# Design review: a nanobody against a Listeria YopX domain protein

A tyrosine on one strand of the target, a YopX protein domain-containing protein from Listeria, offered the binder a broad aromatic surface. The site also included a phenylalanine, lysines and polar loop residues. All structures and binding outcomes here were computed, and none was measured in an experiment.

Target sequence: MIRINDLWNREELLIKNGIHFSDGSGVEVEISYYPVPDIKKGHYFSFLDVYKEDQENMTKIDVFKEIKLSNGFYCCVGEGSYGSEGFVAYLDERKNLLWVLYSETSNPFVNIMEECEGIVVAESSANFKIRLDVNKPTSLILK

Starting nanobody (VHH) sequence: QVQLVESGGGLVQPGRSLRLSCAASGYTFSFLEVAWYRQAPGKQRELVASIGFGGSTDYADSVKGRFTISRDNGKNTVYLQMNSLKPEDTAVYYCNVGDDLYWGQGTQVTVSS

Folding the sequences together gives this model.
């Protein structure tokens, strides 16, 4: 049975706006930047349910930047195959995926920094920033 | 149908302990942050304690050292152990999952002699 980590290891993600967790759970998140940046949270979703509905609705990803955090884990940011996509991923100390924020509409995330322990700020090429607690990613906000 | 059910509230004397539980059905929330909030009559709802999926915890200053938040992902349940209860802890306690994503109905805690 295919898992999100299998896709991640093939440099692929499902085209489903939200935070995808390594256990196959997810939370819908919509990011828009026009006319003004906005973030809206939606409902819980299942990786398997989304995958079964359309197994070909995937994007290839490219990582633009990876940083090692103060806790020894990693974050990385990048884009998908389609020009308006972006992602922010959180990886354990062996670089196994823990969760990934994916958006069809954020534009690429091109930079990331650790602002303080466990708090990261990711920068979109559309000139907005998202602040995330890596242990509480659903608390994400625009900065 | 996603539901959160709090339990474990009641009437207790000052200095005693209670253990609150928040059990989820309809989804698994092991990767979501969970928090306990409380609201006393006539007051704003306030954060009491939170726990992230990595196990990091945070507490309001008024409860540090007395309250402990923990989670059992196998039971899809989060607990709040409340020791050395004071009359000021009297409130309805609410379980919140995913930073305002889901809320329970609340459980009453009353600390009174």
């Amino acid at each position: 049975m295919i898992r999100i980590n299998d896709l991640w290891n093939r440099e692929e993600l499902l085209i489903k706006n939200g935070i995808h967790f390594s256990d196959g759970s997810g939370v819908e998140v919509e990011i828009s930047y026009y006319p003004v940046p906005d973030i809206k949270k939606g409902h819980y979703f299942s990786f398997l349910d989304v995958y079964k509905e359309d197994q070909e609705n995937m994007t290839k990803i490219d990582v633009f930047k990876e940083i090692k955090l103060s806790n020894g884990f990693y974050c990385c940011v990048g884009e998908g195959s389609y020009g308006s996509e972006g992602f922010v991923a959180y990886l354990d100390e062996r670089k196994n995926l823990l969760w990934v924020l994916y958006s069809e509409t954020s534009n690429p995330f091109v930079n990331i920094m650790e602002e303080c322990e466990g708090i990261v700020v990711a920068e979109s090429s559309a000139n907005f920033k998202i602040r995330l607690d890596v242990n509480k990613p659903t608390s994400l906000i625009l900065k | 149908q996603v539901q959160l059910v709090e339990s474990g509230g009641g009437l207790v004397q000052p200095g005693r302990s209670l253990r609150l539980s928040c059990a989820a059905s309809g989804y698994t929330f092991s990767f979501l942050e969970v928090a306990w909030y409380r609201q006393a009559p006539g007051k704003q709802r306030e954060l009491v304690a939170s726990i992230g999926f990595g196990g990091s915890t945070d507490y309001a200053d008024s409860v540090k050292g007395r309250f402990t938040i923990s989670r059992d992902n196998g039971k899809n349940t989060v607990y709040l152990q409340m020791n050395s209860l004071k009359p000021e802890d009297t409130a309805v306690y609410y379980c919140n999952v995913g930073d305002d994503l889901y809320w329970g109905q609340g459980t009453q805690v009353t600390v009174s002699s």

Residues are numbered sequentially along each chain, not by an antibody scheme. Every swap was made in the binder, each time on the best design so far, called the working design.

## 1. Y27H

Y27H, in CDR1, gave a binder predicted to be on par with the working design. Histidine lay against target Y44 as tyrosine had, suggesting that either ring could supply this contact. The starting sequence remained the working design.

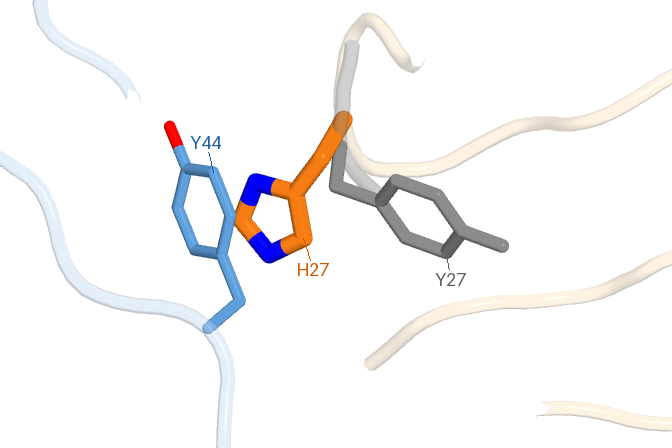
Y27H beside target Y44, with the old side chain gray, the new one orange and the target's residues blue. These views use one predicted model apiece and draw its polar contacts as dashes; only those that persist from model to model count as bonds in the text.

## 2. F53L

When F53L was introduced into CDR2, predicted binding declined. Binder F53 had rested against target Y90, W99, N135 and P137, with a hydrogen bond joining its backbone to that of N135. The leucine design could not be placed reliably and was dropped. In this sequence, the smaller side chain may have covered the patch too poorly.

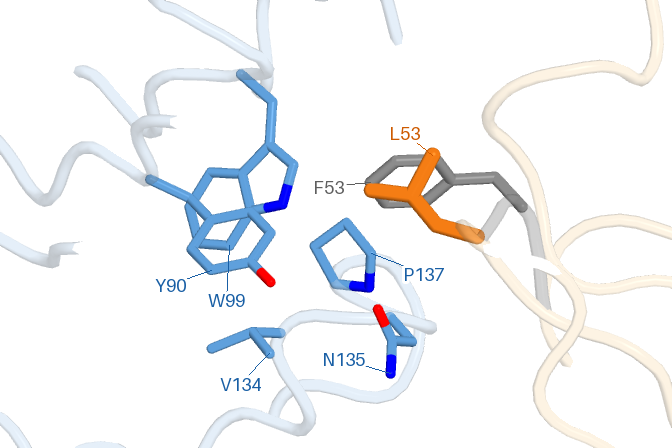
F53L among target Y90, W99, N135 and P137.

## 3. S50N and D99N

With S50N in CDR2 and D99N in CDR3, the target was expected to be held more weakly. Binder S50 had hydrogen-bonded to target K136, and binder D99 had formed a salt bridge with target K41. Losing that charge was a plausible cost, but the new complex was uncertain and neither swap was isolated. Neither was kept.

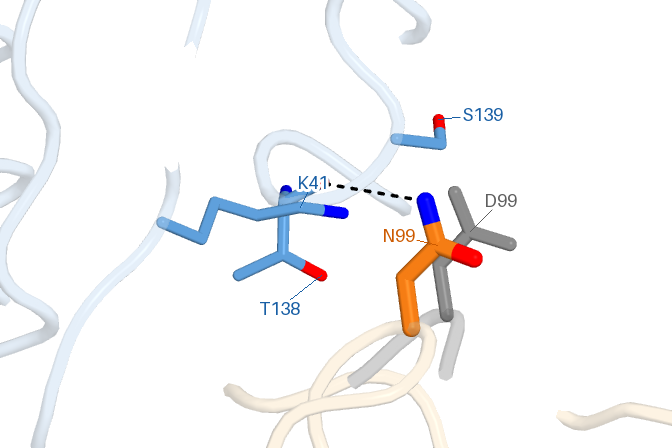
D99N with target K41, T138 and S139.

## 4. G98E and D99L

The design with G98E and D99L looked, in prediction, like a worse binder and was set aside. Both CDR3 residues had made backbone hydrogen bonds to target K41, and G98 also to target T138. No dependable arrangement emerged. Glutamate may have crowded this close approach, while leucine could not replace the salt bridge.

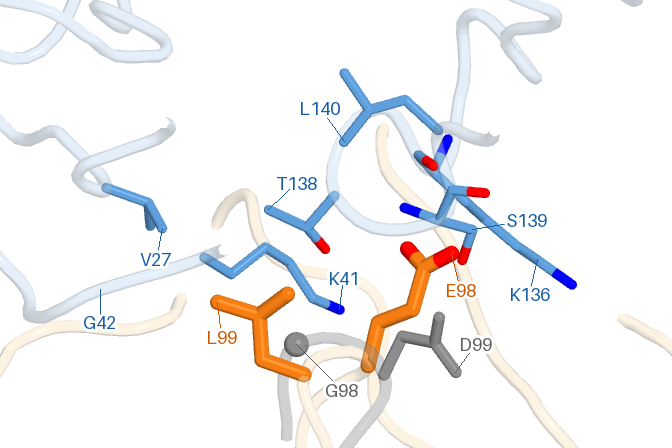
G98E and D99L laid onto the earlier design's pose, near target K41, T138 and S139.

## 5. S50W

All told, the S50W design was predicted to bind more weakly, so serine stayed. Its small hydroxyl group had hydrogen-bonded to target K136. Tryptophan lacks that acceptor and is far bulkier, a likely mismatch here, although its own contacts were unresolved.

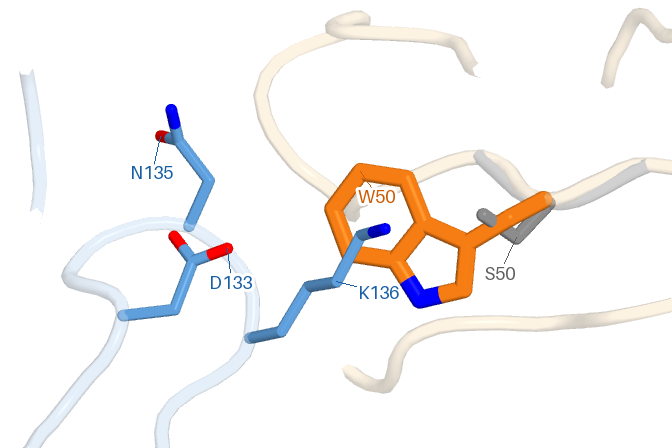
S50W laid onto the earlier design's pose, near target D133, N135 and K136.

## 6. T28M and G54V

T28M in CDR1 and G54V in CDR2 gave a binder predicted to be looser than the working design. Binder T28 had only brushed target D23 and Y44, as binder G54 had target N135. Added bulk or restricted loop geometry might have mattered, but such light contacts and an uncertain complex left the cause open. Both swaps were discarded.

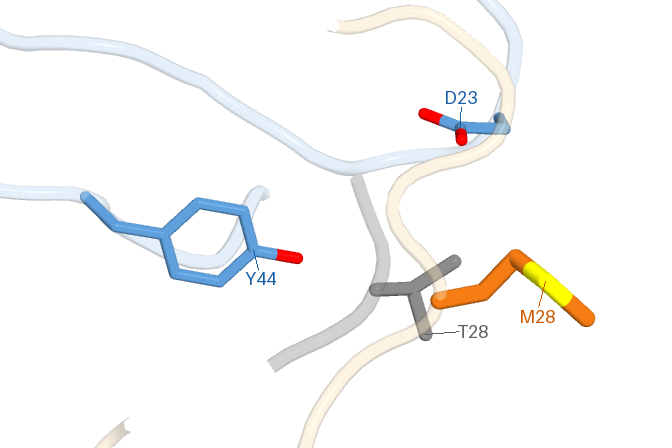
T28M near target D23 and Y44.

## 7. L101F

When L101F entered CDR3, computed binding fell, and leucine was retained. It had made a nonpolar contact with the target's V27. Phenylalanine is also hydrophobic, so its larger, flatter shape was the likelier problem, though no trustworthy placement was available to confirm this.

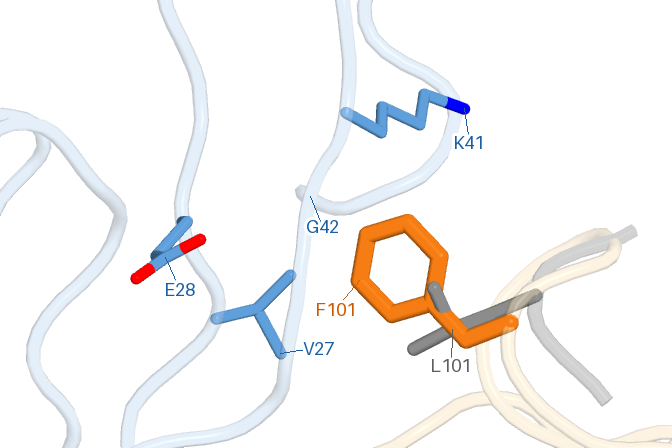
L101F with target V27, E28, K41 and G42.

## 8. F31Y

Adopting F31Y was predicted to weaken the hold on the target, so it was not carried forward. Binder F31, in CDR1, had nestled against target F21 and D23. The added hydroxyl may have been hard to fit or costly to bury, but the tyrosine's position remained uncertain.

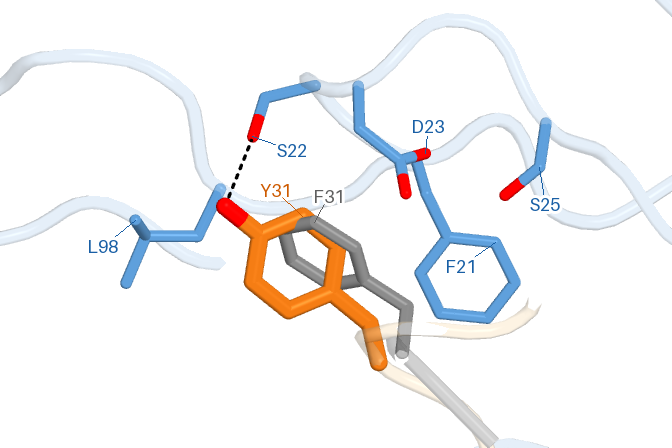
F31Y among target F21, S22, D23 and L98.

## 9. F53T

The F53T design was modelled as a poorer binder than the working design and was dropped. It found no convincing fit. Short, polar and branched near the backbone, threonine probably suited the largely hydrophobic patch of target Y90, W99 and P137 less well than phenylalanine had.

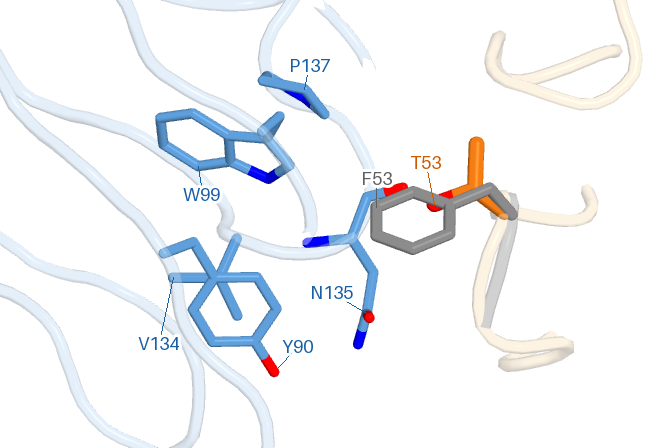
F53T laid onto the earlier design's pose, near target Y90, W99, N135 and P137.

## 10. Y27R and Y102F

Taken together, Y27R in CDR1 and Y102F in CDR3 weakened predicted binding, and neither was kept. Binder Y27 had leaned on target Y44, while binder Y102 had grazed target H43 and Y44. The swaps added a flexible, charged side chain and removed a hydroxyl. Either could have been responsible, and the new contacts could not be established.

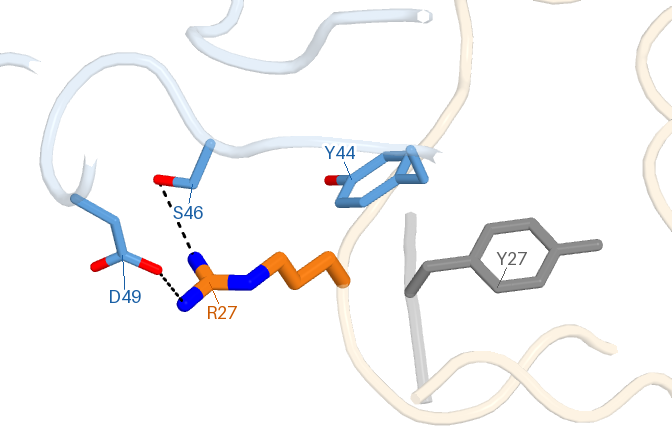
Y27R with target Y44, S46 and D49.

## 11. G52A

G52A, in CDR2, yielded a binder expected to be looser, so glycine stayed. It had made only glancing contact with target N135 and K136. The alanine design had no reliable placement. Perhaps a methyl group did not fit, or the loop needed glycine's backbone freedom.

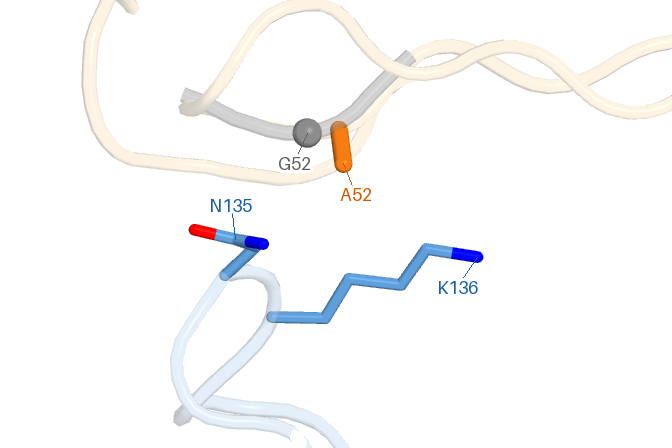
G52A beside target N135 and K136.

## 12. G54P and D58G

When G54P and D58G were introduced into CDR2, predicted binding declined, and both were rejected. Binder G54 had skimmed target N135, and binder D58 target K136. The new geometry was uncertain. Proline, like valine earlier, may have constrained the loop at position 54, but removing an acid near the lysine could also have contributed.

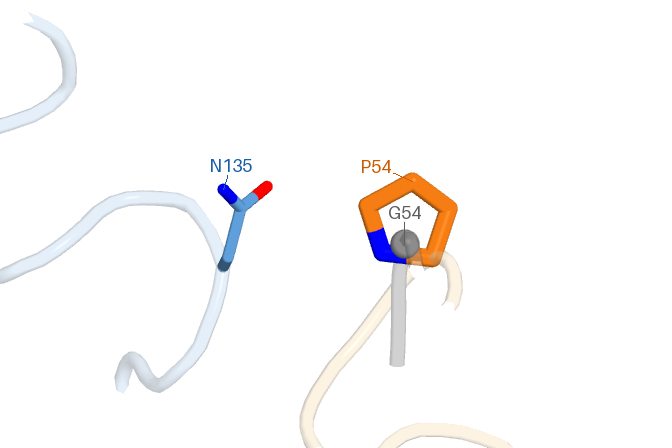
G54P beside target N135.

## 13. Y27V and F31M

With Y27V and F31M in CDR1, the target was predicted to be held more tightly, and this became the working design. Binder V27 preserved the contact with target Y44. Binder M31 kept phenylalanine's contacts with target F21 and D23 and also reached S22 and L98. Flexible methionine may have followed this surface better than a rigid ring, though neither swap could be credited alone.

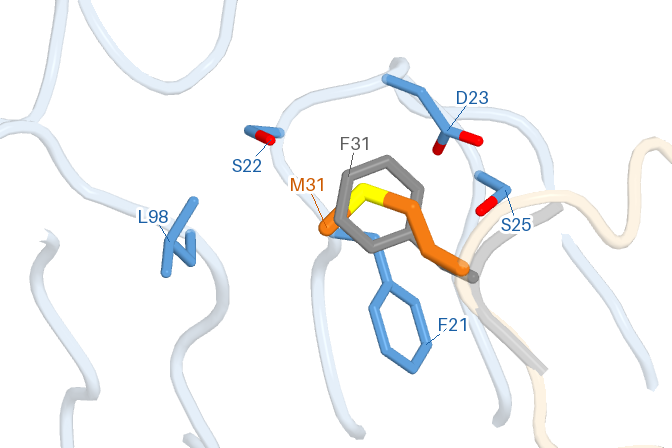
F31M among target F21, S22, D23 and L98.

## 14. F53L

Made on the new working design, F53L looked like a better binder in prediction and was kept. Binder F53 had by then added target L98 to its contacts. Leucine retained target Y90, L98 and N135, including the backbone hydrogen bond, but gave up W99 and P137. These contacts did not explain the gain. Since the same swap had hurt in design 2, the CDR1 changes may have altered how CDR2 sat on the target.

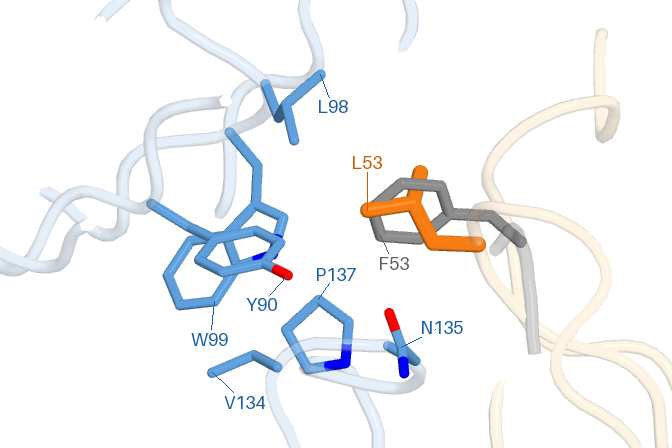
F53L among target Y90, L98, W99, N135 and P137.

## 15. T28S

Overall, the T28S design was predicted to bind more strongly and became the working design. Serine, a methyl group smaller, kept this CDR1 position's backbone hydrogen bond to target Y44. Elsewhere, binder S30 lost its hydrogen bond to target D23, and binder D58 came close to the like-charged target D133. Both changes would normally be unfavorable, leaving the improvement unexplained.

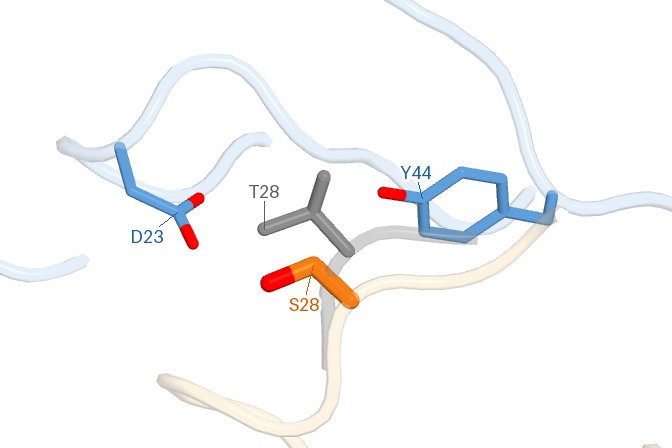
T28S near target D23 and Y44.

## The final design and what the target favored

Design 15 was the best overall, carrying Y27V, T28S, F31M and F53L. It was predicted to bind far better than the start, and its interface was modelled with confidence.

Final sequence: QVQLVESGGGLVQPGRSLRLSCAASGVSFSMLEVAWYRQAPGKQRELVASIGLGGSTDYADSVKGRFTISRDNGKNTVYLQMNSLKPEDTAVYYCNVGDDLYWGQGTQVTVSS

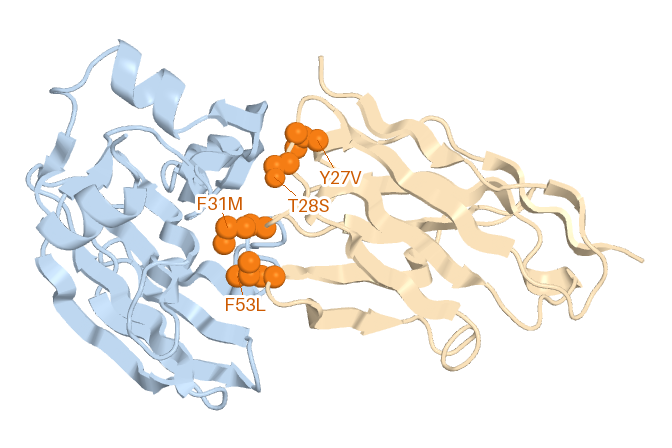
The whole final complex, with the target pale blue, the binder pale orange and side chains that differ from the start as orange spheres.

The predictions favored medium-sized hydrophobic side chains in CDR1: binder V27 and L32 against target Y44, and binder M31 and L32 against target F21. Binder S28 and Y102 added hydrogen bonds with target Y44. Leucine was preferred to phenylalanine at binder position 101, facing the target's V27. Binder position 53, whose backbone bonded to target N135, did best with a hydrophobic residue, but leucine surpassed phenylalanine only after CDR1 had changed.

Around the target's lysines, the predictions favored small or acidic partners. Binder G98 and D99 engaged target K41, binder S50 and D58 bonded to target K136, and binder E33 lay along K136 while hydrogen-bonding to target S139.

The predictions argued most directly against tyrosine at binder position 31, tryptophan at 50, alanine at 52, threonine at 53 and phenylalanine at 101. Replacing binder G54, D58, G98, D99 or Y102, or introducing R27, M28 or N50, was disfavored only in pairs, so those cautions were less certain.